The target is an ABC transporter ATP-binding protein from Enterobacterales.

Target sequence: MQRELEQLPQLLEDLEAKLEALQTQVADASFFSQPHEQTQKVLADMAAAEQELEQAFERWEYLEALKNGG

Starting minibinder sequence: MDRLLRFRLRRLLRFLRQFIFYAAILIQLRQYMDNDGDDDDEDDDDDDDDSTEDLRDILRYFEEKFREKVRKVRAVWVELRELLREERRRQ

Modelled complex:
Amino acid sequence: MQRELEQLPQLLEDLEAKLEALQTQVADASFFSQPHEQTQKVLADMAAAEQELEQAFERWEYLEALKNGG
Amino acid sequence: MDRLLRFRLRRLLRFLRQFIFYAAILIQLRQYMDNDGDDDDEDDDDDDDDSTEDLRDILRYFEEKFREKVRKVRAVWVELRELLREERRRQ
Repeated sequence: MQRELEQLPQLLEDLEAKLEALQTQVADASFFSQPHEQTQKVLADMAAAEQELEQAFERWEYLEALKNGG
Repeated sequence: MDRLLRFRLRRLLRFLRQFIFYAAILIQLRQYMDNDGDDDDEDDDDDDDDSTEDLRDILRYFEEKFREKVRKVRAVWVELRELLREERRRQ
């Protein structure tokens, strides 16, 4: 059964890994020494991944509630 | 019921982890700006340095994100407490 519920755990893991990689770049000691364009791109990518992750969590929680509620 | 509680706890832990990350970056960025700026009281010009303005924009971004995460953590925490309180009342 190819449901959204089956895809969400993998999506969450992918997003968490992407976010963690970006956060590692931001936490690097030389990150703020980079050109502004580079820092802004990493921050934008991080913000997008974070929003997608939050939306995925909300979607998963909602679908699980519907499944249990009928 | 346990599944909904588990999801809310997982969300809370995720938000808390992000909160800790943003707090750490804010501290690191403020230290970087203080060290690099090396405050010379005569240089109180507010539009004199392009790199300082870029870093201030980044600082403002992380401050806004930090405040957003605090609000979300509090909202989920309040919701979680109400779920636990209701479950106790039913028993």

All structures and effects on binding described here are computational predictions, not measurements.

## Trial 1

The edit p.Leu55Asn, in binder helix 2, replaces a leucine resting against target Phe32. Predicted binding is about the same as for the parent sequence, the best design so far. Asn55 makes no lasting contact, which suggests that this hydrophobic contact is dispensable. The edit is not kept.

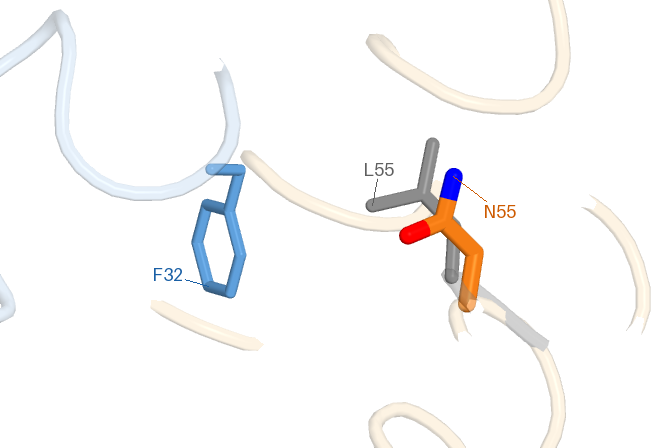
The p.Leu55Asn edit beside target Phe32, with the old side chain gray, the new one orange and the target blue. Only one of the repeated predictions is pictured each time, with dashes for its possible hydrogen bonds; the text follows the consensus of the predictions, so the two can differ.

## Trial 2

In p.Phe21Asn/p.Tyr61Leu/p.Lys69Arg, the old phenylalanine touches target Gln23, Val26 and Met46, the tyrosine meets target Leu43, and the lysine pairs with target Glu50. Modelled binding stays roughly level. Leu61 loses contact, but Asn21 hydrogen-bonds to target Gln23, and binder Arg69 and Lys65 both pair with target Glu50. Polar contacts may offset the lost packing. The parent sequence stands.

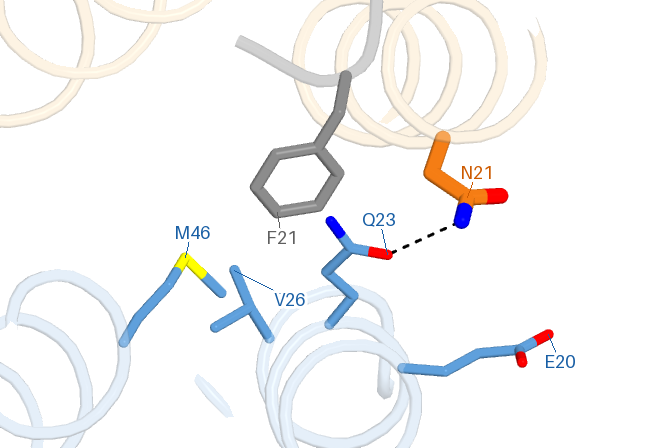
The p.Phe21Asn edit with target Gln23, Val26 and Met46.

## Trial 3

Before p.Arg17His/p.Ile25Val/p.Asp54Val, binder Arg17 has no stable partner, Ile25 touches target Val26 and Ala27, and Asp54 touches target His36. The computed verdict is a roughly equivalent binder. His17 grazes target Gln23, Val25 meets target Val26 and Phe32, and Val54 meets target Gln40. Contacts seem to be traded without net benefit, and the edits are dropped.

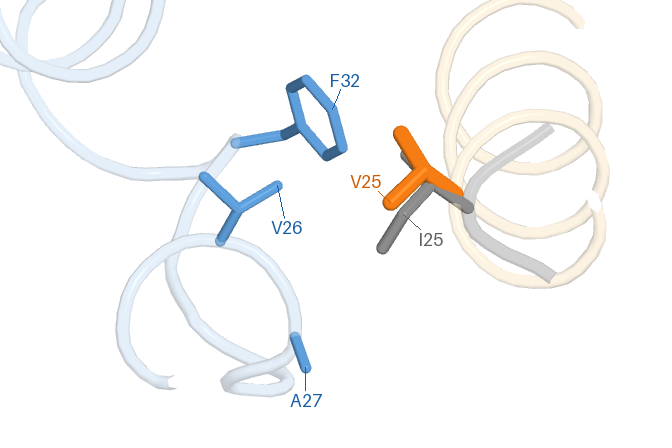
The p.Ile25Val edit with target Val26, Ala27 and Phe32.

## Trial 4

The edits p.Arg8Ala/p.Asp54Gln/p.Tyr61Lys replace residues that respectively form a salt bridge with target Glu61, touch target His36 and touch target Leu43. The variant is expected to bind about as well as the parent sequence. Of the new residues, only Gln54 holds its contact, so the arginine's bridge and the tyrosine's packing appear nonessential. Nothing is carried forward.

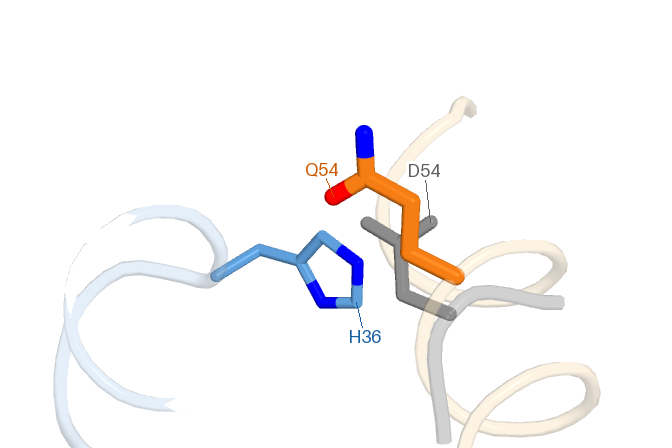
The p.Asp54Gln edit beside target His36.

## Trial 5

In p.Arg14Lys/p.Gln28Phe/p.Leu29Ala, the old arginine pairs with target Glu16 and lies against target Phe57, the glutamine grazes target Ala27, and the leucine meets target Phe32. The variant shows reduced predicted binding and is discarded. It cannot be placed reliably on the target. Losing arginine's reach or leucine's bulk could matter, but the edits cannot be separated.

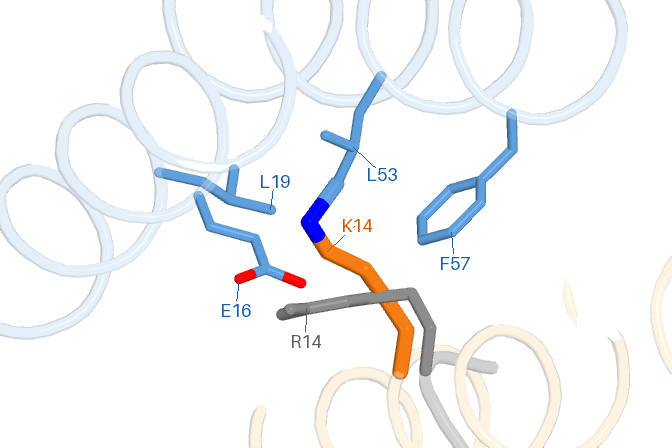
The p.Arg14Lys edit with target Glu16, Leu19, Leu53 and Phe57.

## Trial 6

The edits p.Arg11Leu/p.Arg14Ala/p.Tyr22Arg alter binder helix 1. Both old arginines touch target Phe57, with Arg11 bridging to target Glu58 and Glu61 and Arg14 to target Glu16, while Tyr22 hydrogen-bonds to target Glu50. Together the edits lower predicted affinity and are rejected. No dependable binding geometry emerges. Removing two positive charges from an acidic surface may hurt, as may replacing the tyrosine.

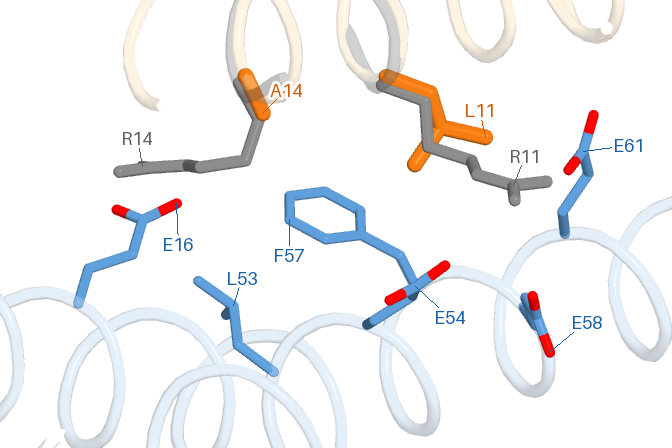
The p.Arg11Leu/p.Arg14Ala edits, overlaid on the parent's pose, with target Glu16, Phe57, Glu58 and Glu61.

## Trial 7

The edit p.Arg8His replaces an arginine paired with target Glu61. In the prediction, binding is probably indistinguishable from that of the parent sequence, which stays. His8 only brushes target Glu61, again suggesting that this salt bridge is expendable, perhaps because binder Arg11 engages the same glutamate.

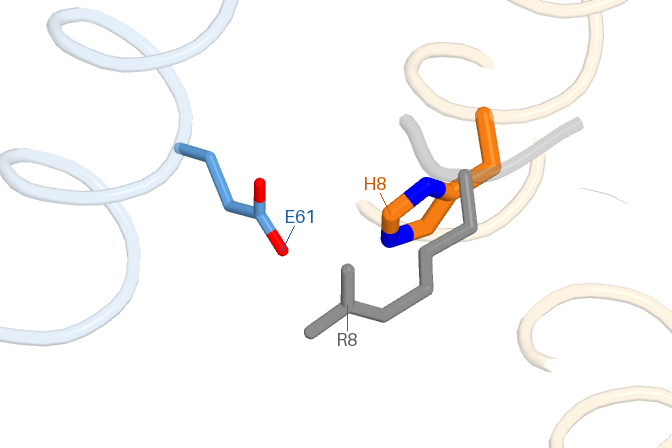
The p.Arg8His edit beside target Glu61.

## Trial 8

In p.Leu55Asn/p.Ile58Thr/p.Lys69Phe, the old leucine and isoleucine touch target Phe32, the isoleucine also meets target Leu43, and the lysine pairs with target Glu50. Computed binding stays about level. Thr58 still contacts target Phe32, which Asn55 scarcely reaches. Phe69 lies against target Glu50, and binder Tyr22 gains target Met46. Gains and losses may cancel, and the set is not retained.

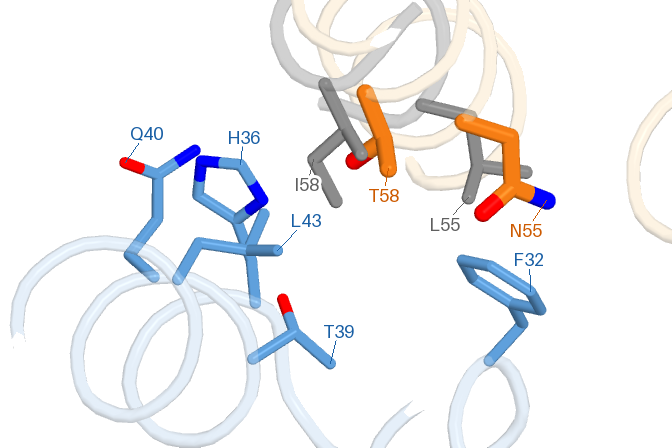
The p.Ile58Thr/p.Leu55Asn edits with target Phe32, His36, Gln40 and Leu43.

## Trial 9

Before p.Phe7His/p.Leu29Val/p.Phe62Ser, binder Phe7 touches target Trp60, Glu61 and Glu64, Leu29 touches target Phe32, and Phe62 covers target Val26, Phe32, Leu43 and Met46. The predicted verdict is an impaired binder, and the parent sequence stands. The new contacts are uncertain. A small, polar serine may leave the hydrophobic patch uncovered, although its effect is not isolated.

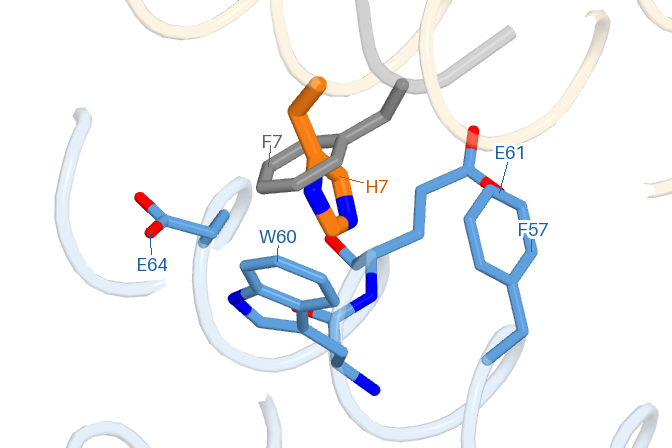
The p.Phe7His edit with target Phe57, Trp60, Glu61 and Glu64.

## Trial 10

Alone, p.Tyr22Arg replaces a tyrosine that both leans on and hydrogen-bonds to target Glu50. The variant is expected to fall short of the parent sequence in binding and is dropped. It has no reliable placement, even though arginine could complement glutamate's charge. The site seems to prefer a rigid ring bearing a hydroxyl. This edit alone could also account for trial 6.

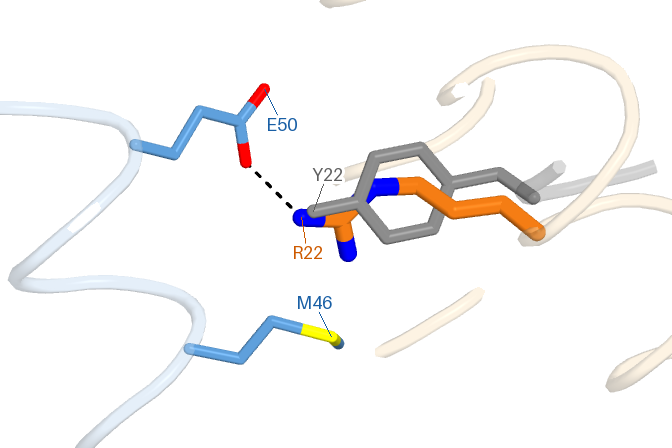
The p.Tyr22Arg edit with target Met46 and Glu50.

## Trial 11

In p.Phe7His/p.Asp54Glu/p.Lys72Arg, the old phenylalanine meets target Trp60, Glu61 and Glu64, the aspartate meets target His36, and the lysine pairs with target Glu54. The variant shows essentially unchanged predicted binding and is set aside. His7 loses only target Glu64, and the two charge-conserving replacements keep their partners. Tolerance of His7 here points toward the other edits in trial 9.

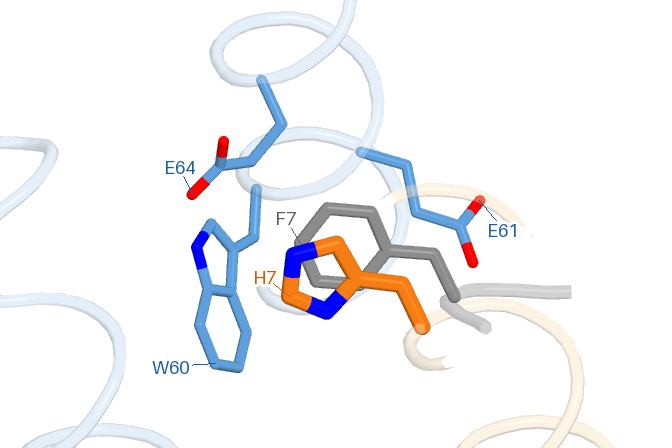
The p.Phe7His edit with target Trp60, Glu61 and Glu64.

## Trial 12

The edit p.Lys65Tyr replaces a lysine that only skims target Ala47 and Glu50. It lowers modelled affinity and is rejected. No trustworthy arrangement of the complex results, and the lysine's faint contacts do not explain the loss. The ring may crowd the interface, or positive charge may help near target Glu50.

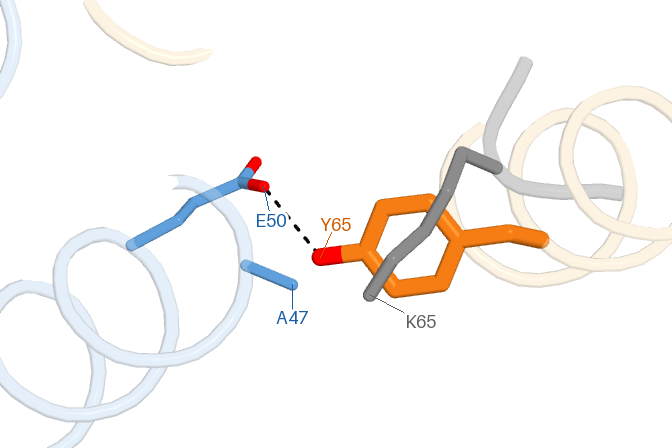
The p.Lys65Tyr edit with target Ala47 and Glu50.

## Trial 13

Before p.Phe7Ile/p.Arg11Lys/p.Leu29Asn, binder Phe7 touches target Trp60, Glu61 and Glu64, Arg11 lies on target Phe57 and bridges to target Glu58 and Glu61, and Leu29 touches target Phe32. Predicted binding is tighter, and this variant becomes the parent sequence.

Ile7 retains target Trp60 and Glu64, Lys11 retains target Phe57 and the Glu61 bridge, and Asn29 still meets target Phe32. Elsewhere, binder Arg3 gains packing against target Glu64 and binder Gln18 against target Leu19, while binder Tyr32 loses its contacts. Helix 1 may settle more favorably, but no single edit can be credited.

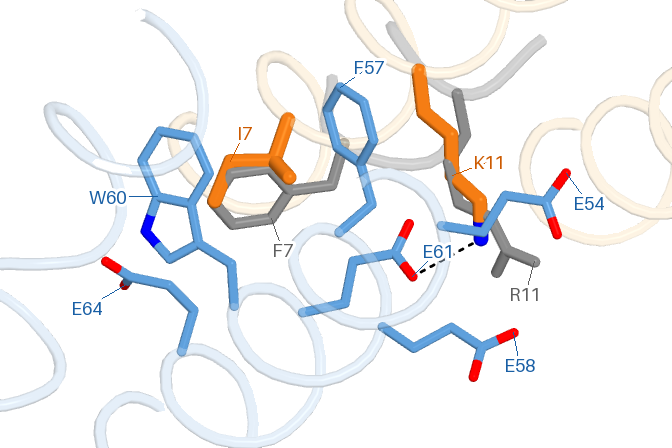
The p.Arg11Lys/p.Phe7Ile edits with target Phe57, Glu58, Trp60, Glu61 and Glu64.

## Trial 14

The edit p.Lys69Phe replaces a lysine that now pairs with target Glu54. Predicted binding rises sharply, and the edit joins the parent sequence.

Phe69 rests against target Glu50. Binder Gln18 gains hydrogen bonds to target Gln23 and Glu50, and binder Arg10 reaches target Leu12, although binder Phe62 loses target Met46. The ring may cover the glutamate's nonpolar stem and steady nearby hydrogen bonds. The same edit brings no net gain in trial 8, so its value apparently depends on the surrounding sequence.

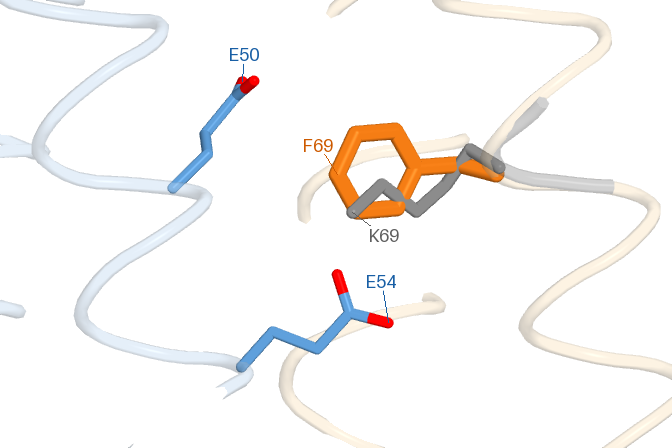
The p.Lys69Phe edit with target Glu50 and Glu54.

## Trial 15

The edit p.Asp54Gln replaces an aspartate that now touches and hydrogen-bonds to target His36. The computed verdict is a comparable binder, and the edit is not kept. Gln54 preserves the packing without the hydrogen bond, suggesting that the bond adds little.

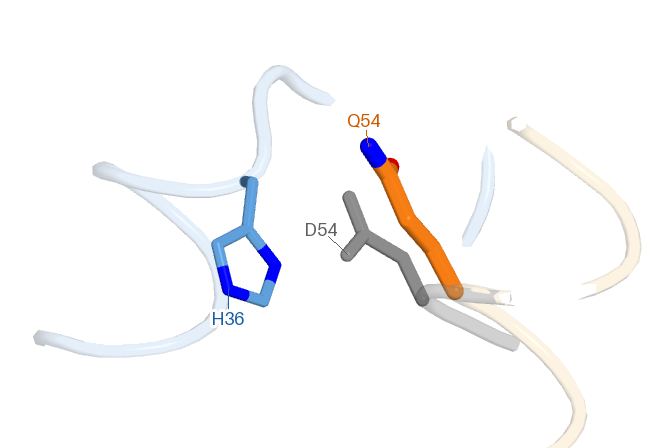
The p.Asp54Gln edit next to target His36.

## Trial 16

In p.Lys11Val/p.Ile25Tyr/p.Asn29Trp, the old lysine touches target Phe57 and pairs with target Glu61, the isoleucine meets target Ala27, and the asparagine grazes target Phe32. The variant is expected to bind far more weakly than the parent sequence and is discarded.

Val11 keeps target Phe57 but cannot form the salt bridge. Tyr25 hydrogen-bonds to the backbone of target Val26, and Trp29 lies on target Phe32, while binder Arg10, Phe15 and Gln18 each lose a contact. The missing charge, displacement of helix 1 by the large rings, or both could be responsible.

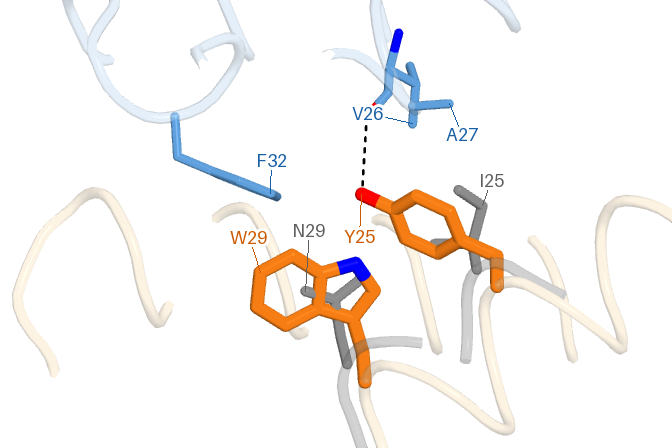
The p.Ile25Tyr/p.Asn29Trp edits with target Val26, Ala27 and Phe32.

## Trial 17

Before p.Arg8Ala/p.Ile58Thr/p.Phe62Leu, binder Arg8 pairs with target Glu61, Ile58 touches target Phe31, Phe32 and Leu43, and Phe62 touches target Val26, Phe32 and Leu43. The variant shows improved predicted binding and becomes the parent sequence.

Ala8 hardly reaches target Glu61, Thr58 hydrogen-bonds to target Gln40, and Leu62 retains target Phe32. Binder Leu4, Ile7 and Ile25 gain contacts with target Glu64, Glu61 and Phe32, respectively. Smaller side chains may let the helices seat more closely, with leucine preserving the hydrophobicity that serine lacks. The individual contributions remain unresolved.

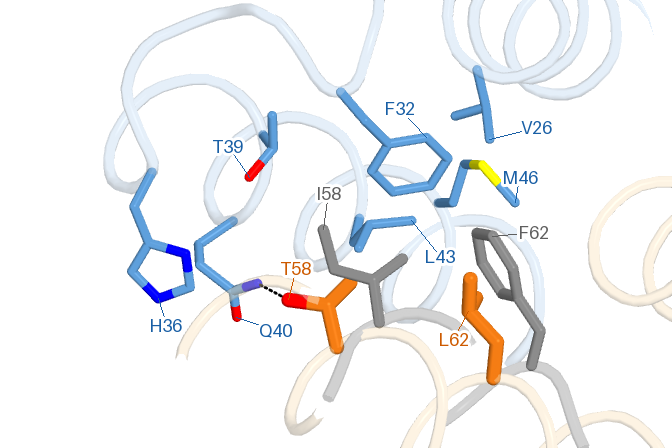
The p.Ile58Thr/p.Phe62Leu edits with target Val26, Phe32, Gln40 and Leu43.

## Trial 18

The edit p.Ser51Arg replaces a serine with no persistent target contact. It leaves predicted affinity about unchanged and is not adopted. Arg51 hydrogen-bonds to the backbone of target Phe32 and Ser33, but the cost of ordering a long, flexible side chain may cancel the benefit.

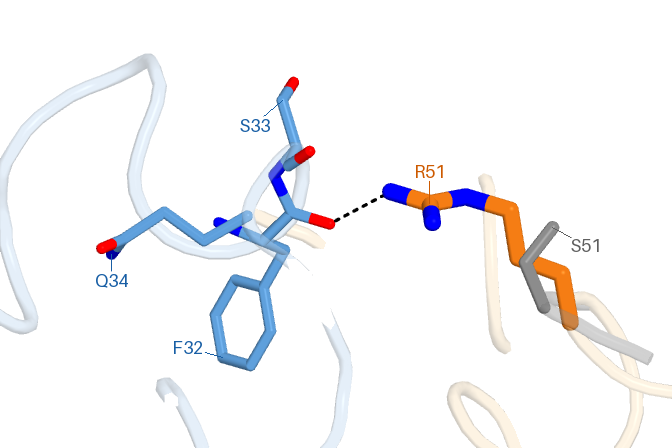
The p.Ser51Arg edit with target Phe32, Ser33 and Gln34.

## What the target favors

The best design comes from trial 17 and carries p.Phe7Ile/p.Arg8Ala/p.Arg11Lys/p.Leu29Asn/p.Ile58Thr/p.Phe62Leu/p.Lys69Phe. Its interface is confidently modelled, and its predicted binding is far better than the starting design's.

Final sequence: MDRLLRIALRKLLRFLRQFIFYAAILIQNRQYMDNDGDDDDEDDDDDDDDSTEDLRDTLRYLEEKFREFVRKVRAVWVELRELLREERRRQ

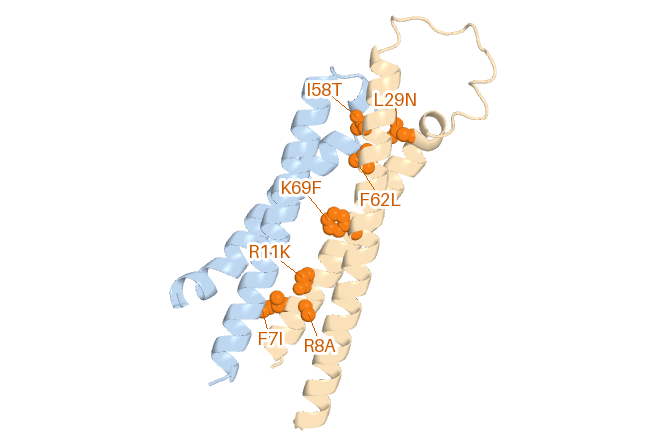
The whole final complex, with the target pale blue, the binder pale orange and side chains that differ from the start as orange spheres.

Along binder helix 1, the predictions favor long, positive side chains at positions 10, 11 and 14, which lie against target Phe57 and pair with target Glu16 or Glu61. Hydrophobic binder residues cover nonpolar surfaces, with Ile7 on target Trp60 and Phe21 and Ile25 around target Val26. At the center, target Glu50 takes hydrogen bonds from binder Gln18 and Tyr22, a salt bridge from binder Lys65 and packing from binder Phe69, the only replacement to give a gain by itself. On helix 2, a small hydrogen-bonding residue at 58 and a medium hydrophobic one at 62 are favored, at least together with Ala8.

Binder positions 8, 51, 54, 55 and 61 tolerate the changes tried. The predictions disfavor arginine at 22 and tyrosine at 65. With less certainty, because the edits come in groups, they also argue against shortening Arg14, removing the charge at 11, placing serine at 62 and putting bulky aromatic rings at 25 and 29.